# Mutating a nanobody against a bacterial polymerase nucleotidyl transferase domain-containing protein

Target sequence: MNKSEIIEILKTLKPQYQQEGMNIVGLFGSFARGEEKSDSDVDIVYEIEKGKTFSMFKYLKYLADLEKSLQHKVDLVRAETIKTDLKPYIYKDMIYV

Starting nanobody, numbered sequentially along the chain: QVQLQESGGGLVQAGGSLRLSCAASGNTVNIFIMGWYRQAPGKERELVAGILRTGRFSYADSVKGRFTISRDNAKNTVYLQMNSLKPEDTAVYYCAVVFWDDDDNYDDIDYWGQGTQVTVSS

All structures and mutation effects described here come from computation, not from experiments.

## 1. Mutant V98S, D104N

What happens when the nanobody's CDR3 takes V98S and D104N?

Result: The mutant underperforms the starting sequence in silico and cannot be placed reliably on the target. V98 originally rests against target F57, while D104 has no consistent partner. Either mutation could be responsible.

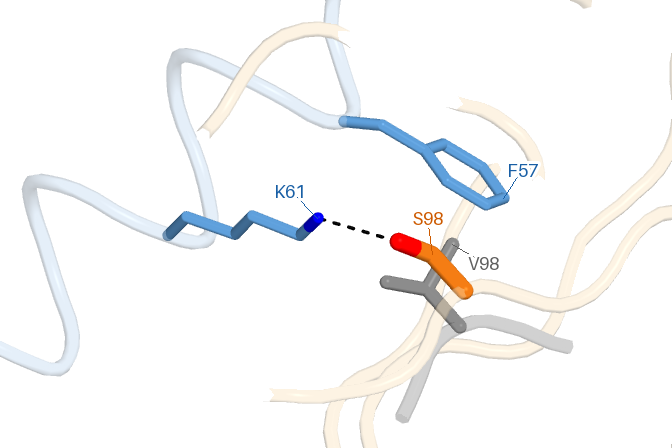
V98S near target F57 and K61, with the old side chain gray, the new one orange and target residues blue. Each close-up shows one of several predicted models, with close polar atoms joined by dashes; the text goes by what most predictions agree on, which may be fewer bonds.

## 2. Mutant F32L, L52P

How does F32L in CDR1 fare alongside L52P in CDR2?

Result: The pair underperforms badly in silico, with no dependable binding geometry. In the parent sequence, F32 meets target K61 and A64, and L52 meets target L60 and A64. Proline may distort CDR2 as well as shrink a hydrophobic contact.

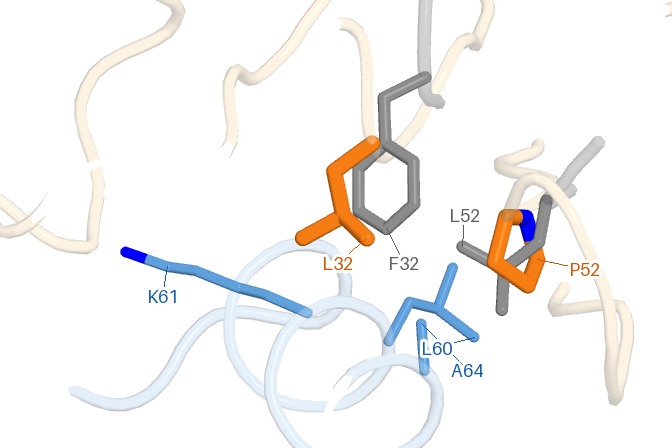
F32L and L52P with target L60, K61 and A64.

## 3. Mutant G35R, R56M

What follows from G35R in CDR1 and R56M in CDR2?

Result: In silico, this mutant underperforms by a wide margin, and its placement is uncertain. The nanobody's R56 lies against target L63, forms a salt bridge with E67 and hydrogen-bonds to the V74 backbone. Methionine can make neither polar interaction, and arginine at 35 may crowd target F57, which glycine only grazes.

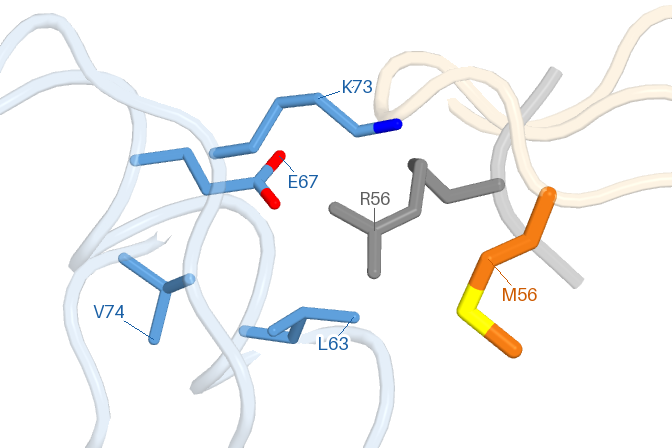
R56M with target L63, E67, K73 and V74.

## 4. Mutant F32L

What does F32L do alone?

Result: It far outperforms the parent sequence in silico and replaces it. Leucine keeps the contact with target K61 but loses A64. Meanwhile, nanobody W100 gains target A64 and K68, and Y106 gains target Y62. The smaller hydrophobic side chain may let CDR3 settle against the helix. This also points to L52P as the liability in mutant 2.

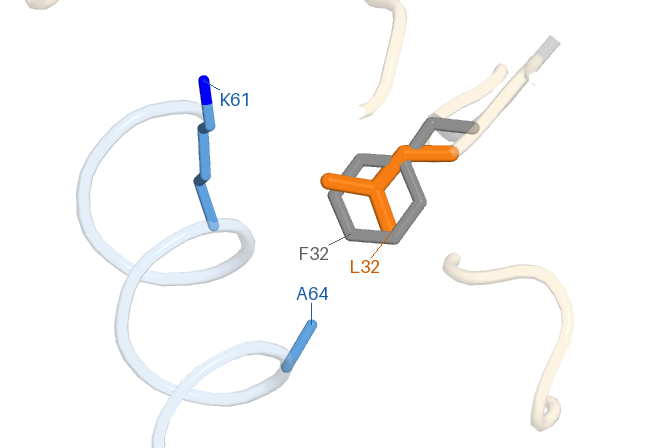
F32L beside target K61 and A64.

## 5. Mutant F99L

How does the same substitution behave in CDR3, as F99L?

Result: The mutant underperforms heavily in silico. Both side chains only brush target K61, so the contacts do not explain the drop.

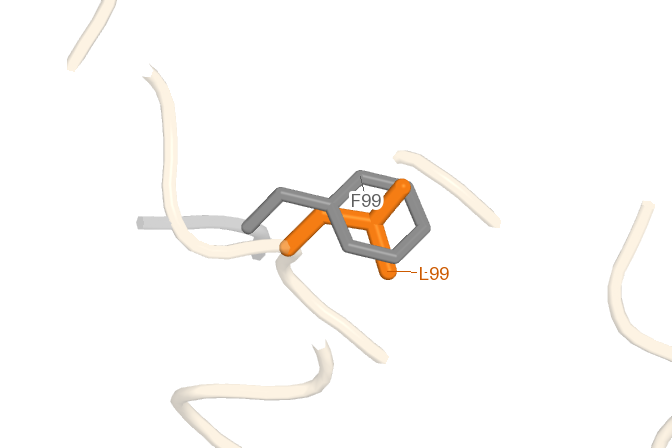
F99L, with no target residue close enough to draw.

## 6. Mutant S58A, D102P

What comes of S58A in CDR2 with D102P in CDR3?

Result: Together they underperform in silico. Alanine keeps serine's contacts with target M56 and L60 and adds Y59, while proline gives up a faint contact with target K61. Nanobody R56 gains packing against target E67, but W100 loses A64 and K68, perhaps because proline reshapes CDR3.

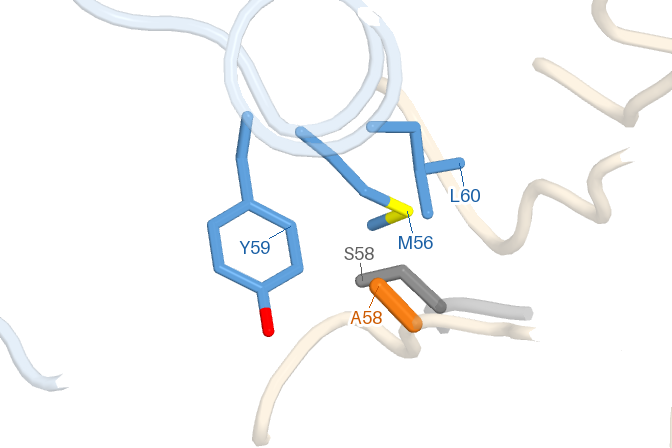
S58A with target M56, Y59 and L60.

## 7. Mutant Y106S

What is the effect of Y106S in CDR3?

Result: Serine underperforms tyrosine in silico. The ring lies against target K58, K61 and Y62, whereas serine only skims the lysines. Nanobody W100 also loses target K68, though R56 packs more closely against E67. The lost surface probably accounts for the decline.

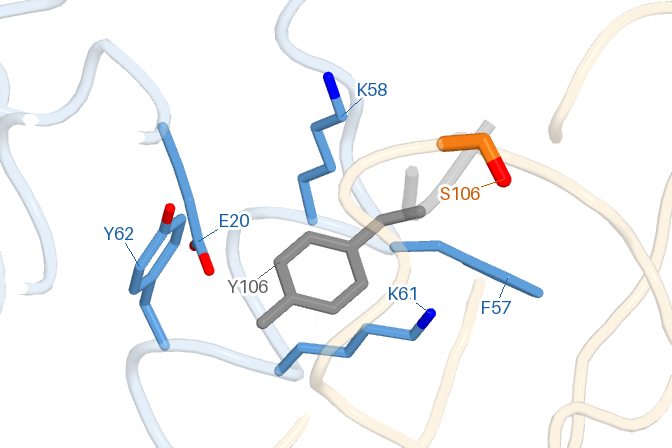
Y106S with target E20, F57, K58, K61 and Y62.

## 8. Mutant L32Q

How does the polar mutation L32Q fare in CDR1?

Result: It underperforms the parent sequence sharply in silico. Glutamine loses leucine's contact with target K61 and only grazes A64, although nanobody I33 now reaches K61. An amide seems a poor partner for the hydrocarbon stretch of that lysine.

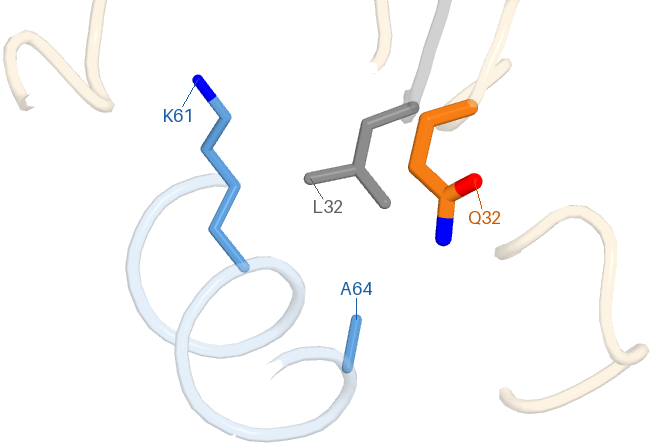
L32Q near target K61 and A64.

## 9. Mutant L32D

What about L32D, which puts a negative charge near target K61?

Result: Aspartate also underperforms greatly in silico. It makes no salt bridge and hardly reaches target A64. Nanobody I33 again picks up K61, but S58 loses target L60 and W100 loses A64. Position 32 appears to need nonpolar packing more than an opposite charge.

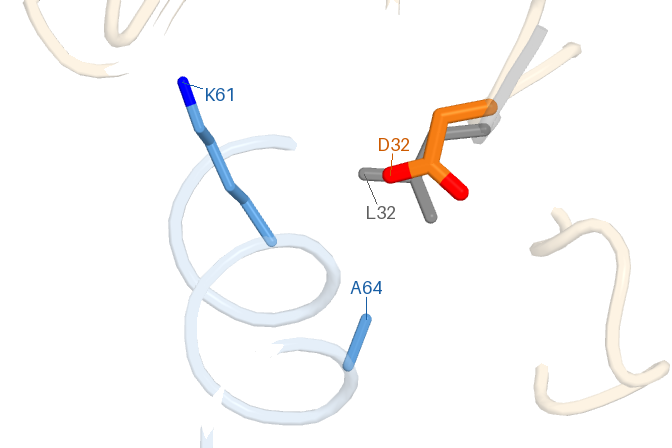
L32D near target K61 and A64.

## 10. Mutant G35D, F57Y

How does the nanobody respond to G35D in CDR1 and F57Y in CDR2?

Result: The mutant underperforms severely in silico, and no trustworthy complex emerges. In the parent sequence, G35 lightly touches target F57, and the nanobody's own F57 lightly touches target L60. Burying aspartate beside an aromatic ring may be costly, but the tyrosine could contribute too.

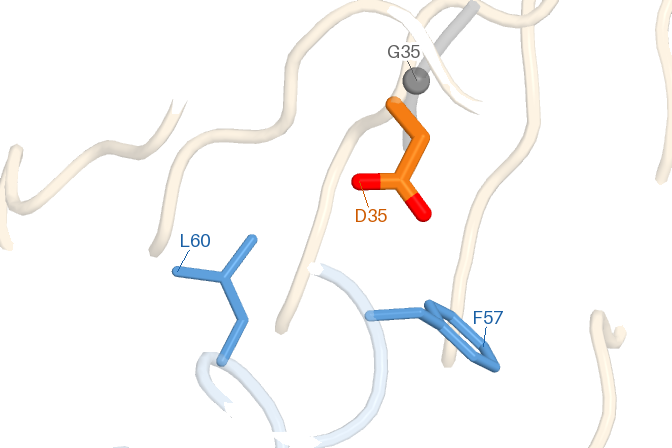
G35D with target F57 and L60.

## 11. Mutant D107G

What happens when D107G removes a CDR3 side chain?

Result: The mutant roughly matches the parent sequence in silico and is not kept. Hydrogen bonds to target T53 and S55 give way to a faint contact with K61. Nanobody D104 also no longer sits near the like-charged target E20, which may offset the loss.

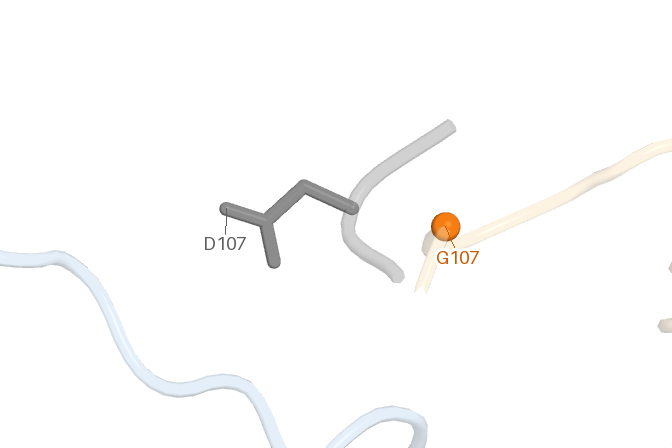
D107G, with the old nanobody overlaid on the new pose and no target residue close enough to draw.

## 12. Mutant G35F, Y106I

What do G35F in CDR1 and Y106I in CDR3 do together?

Result: In silico, the combination underperforms. F35 packs against target F57 and L60. I106 keeps target K61 and adds a backbone hydrogen bond to it, but loses K58 and Y62. Nanobody L52 gains target L63, and T54 hydrogen-bonds to E67. However, nanobody L32, I33 and W100 lose target K61, F57 and A64, respectively, suggesting that the new contacts displace useful ones.

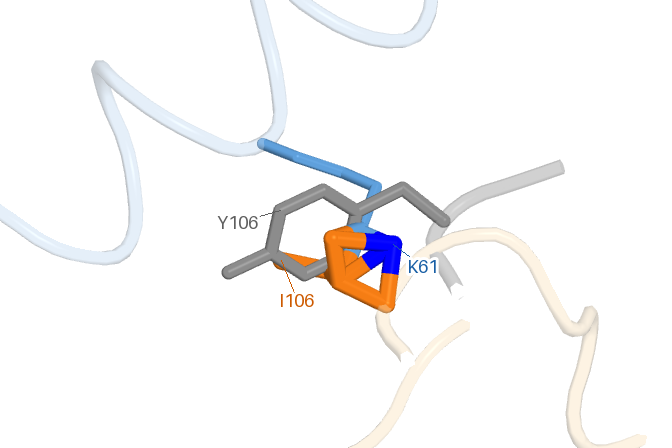
Y106I beside target K61, with the old nanobody overlaid on the new pose.

## 13. Mutant R56E, Y59A

How do R56E and Y59A affect CDR2?

Result: This mutant underperforms in silico. Glutamate still meets target L63, but it loses the hydrogen bond to V74 and faces E67 with a like charge. Nanobody position 59 only brushes target M56 either way, so charge reversal is the likelier cause. The design declines even though nanobody L52 gains target L63 and D104 leaves target E20.

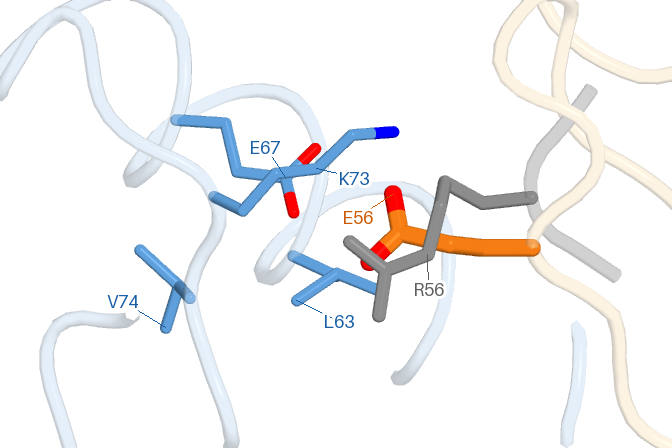
R56E with target L63, E67, K73 and V74.

## 14. Mutant G35E, T54I

What follows from G35E in CDR1 and T54I in CDR2?

Result: The pair underperforms substantially in silico and has no reliable pose. In the parent sequence, G35 and T54 make only marginal contact with target F57 and E67, respectively. Charge at 35 is again a suspect, though it is never tested alone.

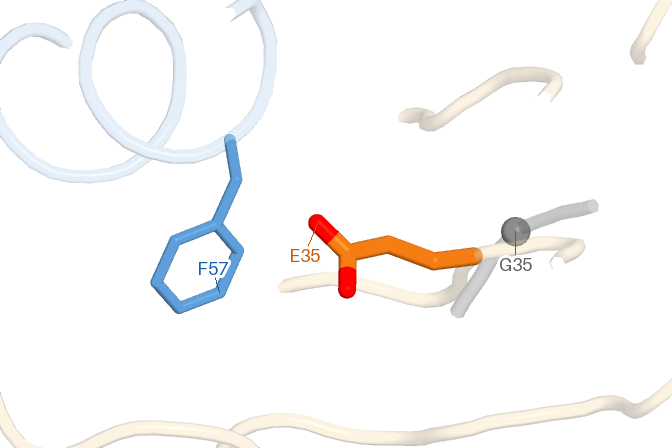
G35E beside target F57.

## 15. Mutant R56W, A96F

How do two aromatic mutations, R56W in CDR2 and A96F in CDR3, fare?

Result: They underperform by a large margin in silico, leaving the nanobody's placement unresolved. Tryptophan cannot reproduce arginine's salt bridge to target E67, and phenylalanine may overfill the space where A96 meets target F57.

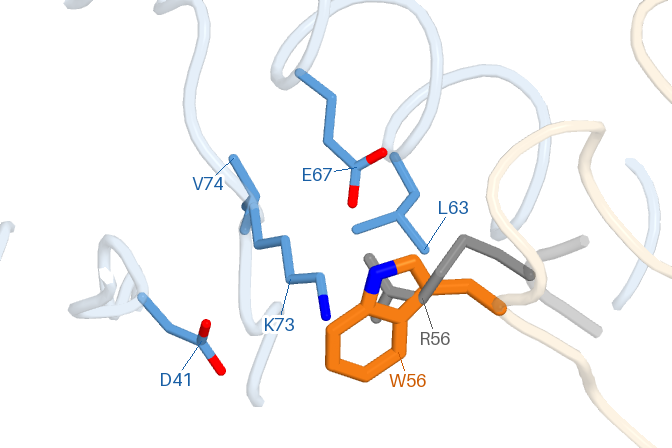
R56W with target D41, L63, E67, K73 and V74.

## 16. Mutant V98S, D104N

What do V98S and D104N do when the parent sequence carries L32?

Result: This time the pair outperforms the parent sequence in silico and is carried forward. S98 keeps valine's contact with target F57 and adds a hydrogen bond to K61. D104 presses against the like-charged target E20, whereas neutral N104 only brushes E20 and Y62. Nanobody I33 gains target K61 and D108 gains K58, while Y106 loses K58, K61 and Y62.

The hydrogen bond and the relieved repulsion could both help. Only F32L distinguishes this mutant from mutant 1, so the pair's effect depends on that background.

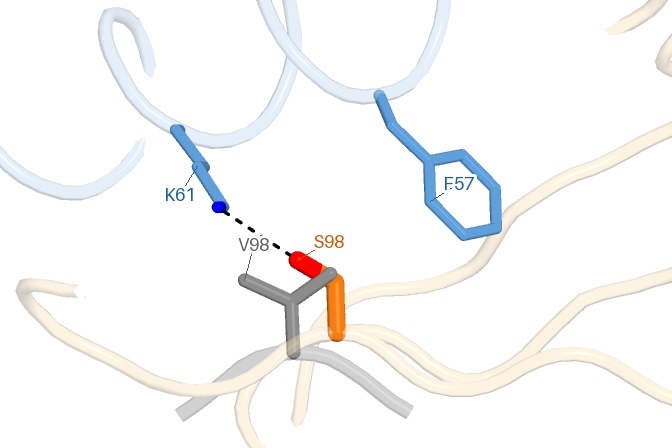
V98S beside target F57 and K61.

## 17. Mutant S58A, D103L

What happens with S58A in CDR2 and D103L in CDR3?

Result: The mutant underperforms markedly in silico. A58 retains target M56, Y59 and L60, and L103 reaches target Y17 and D65 where aspartate has no steady partner. Nanobody Y37 gains target F57 and Y106 gains K58, while A96 and D108 lose those respective contacts. These exchanges do not clearly explain so large a drop.

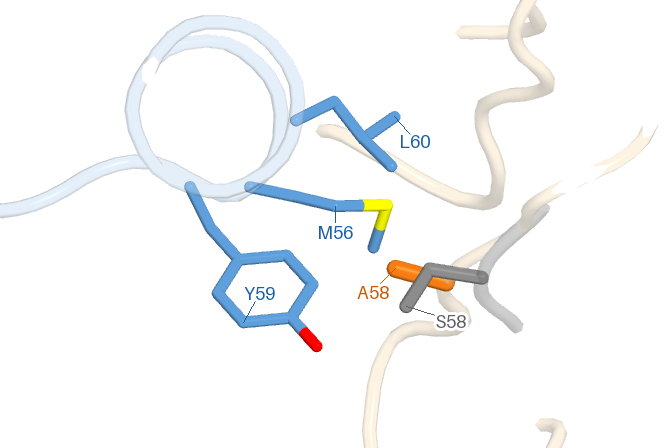
S58A with target M56, Y59 and L60.

## The final design and what the target favors

Mutant 16, carrying F32L, V98S and D104N, is the best overall. It far outperforms the starting nanobody in silico, with a moderately confident predicted interface.

Final sequence: QVQLQESGGGLVQAGGSLRLSCAASGNTVNILIMGWYRQAPGKERELVAGILRTGRFSYADSVKGRFTISRDNAKNTVYLQMNSLKPEDTAVYYCAVSFWDDDNNYDDIDYWGQGTQVTVSS

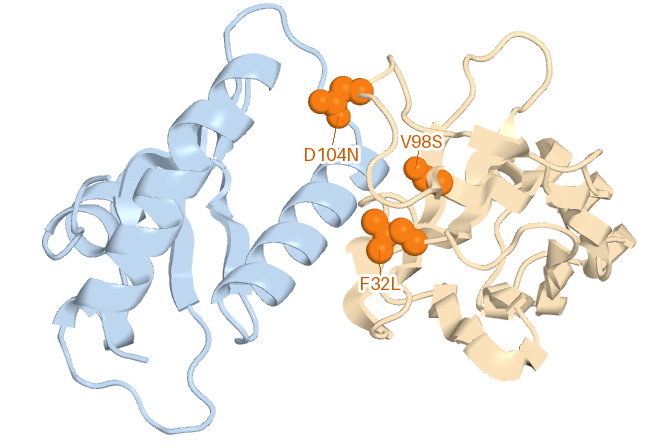
The final complex, with the target pale blue, the nanobody pale orange and mutated side chains as orange spheres.

The predictions favor mostly nonpolar coverage of the target helix from M56 to K68. Nanobody I33, L47, A96, S98 and I109 surround target F57. Nanobody L52 covers target L60 and A64, S58 meets M56, Y59 and L60, and W100 lies on A64 and K68.

At nanobody position 32, facing target K61 and A64, the models prefer leucine to phenylalanine, glutamine or aspartate. They favor arginine at 56, for target E67 and the V74 backbone, and phenylalanine at 99. With L32 present, they also favor serine at 98, hydrogen-bonding to target K61, together with neutral asparagine at 104 near target E20.

The predictions argue against proline at nanobody position 52 and, less directly, against charged or bulky residues at 35 and bulk at 96, although these are tested only in pairs.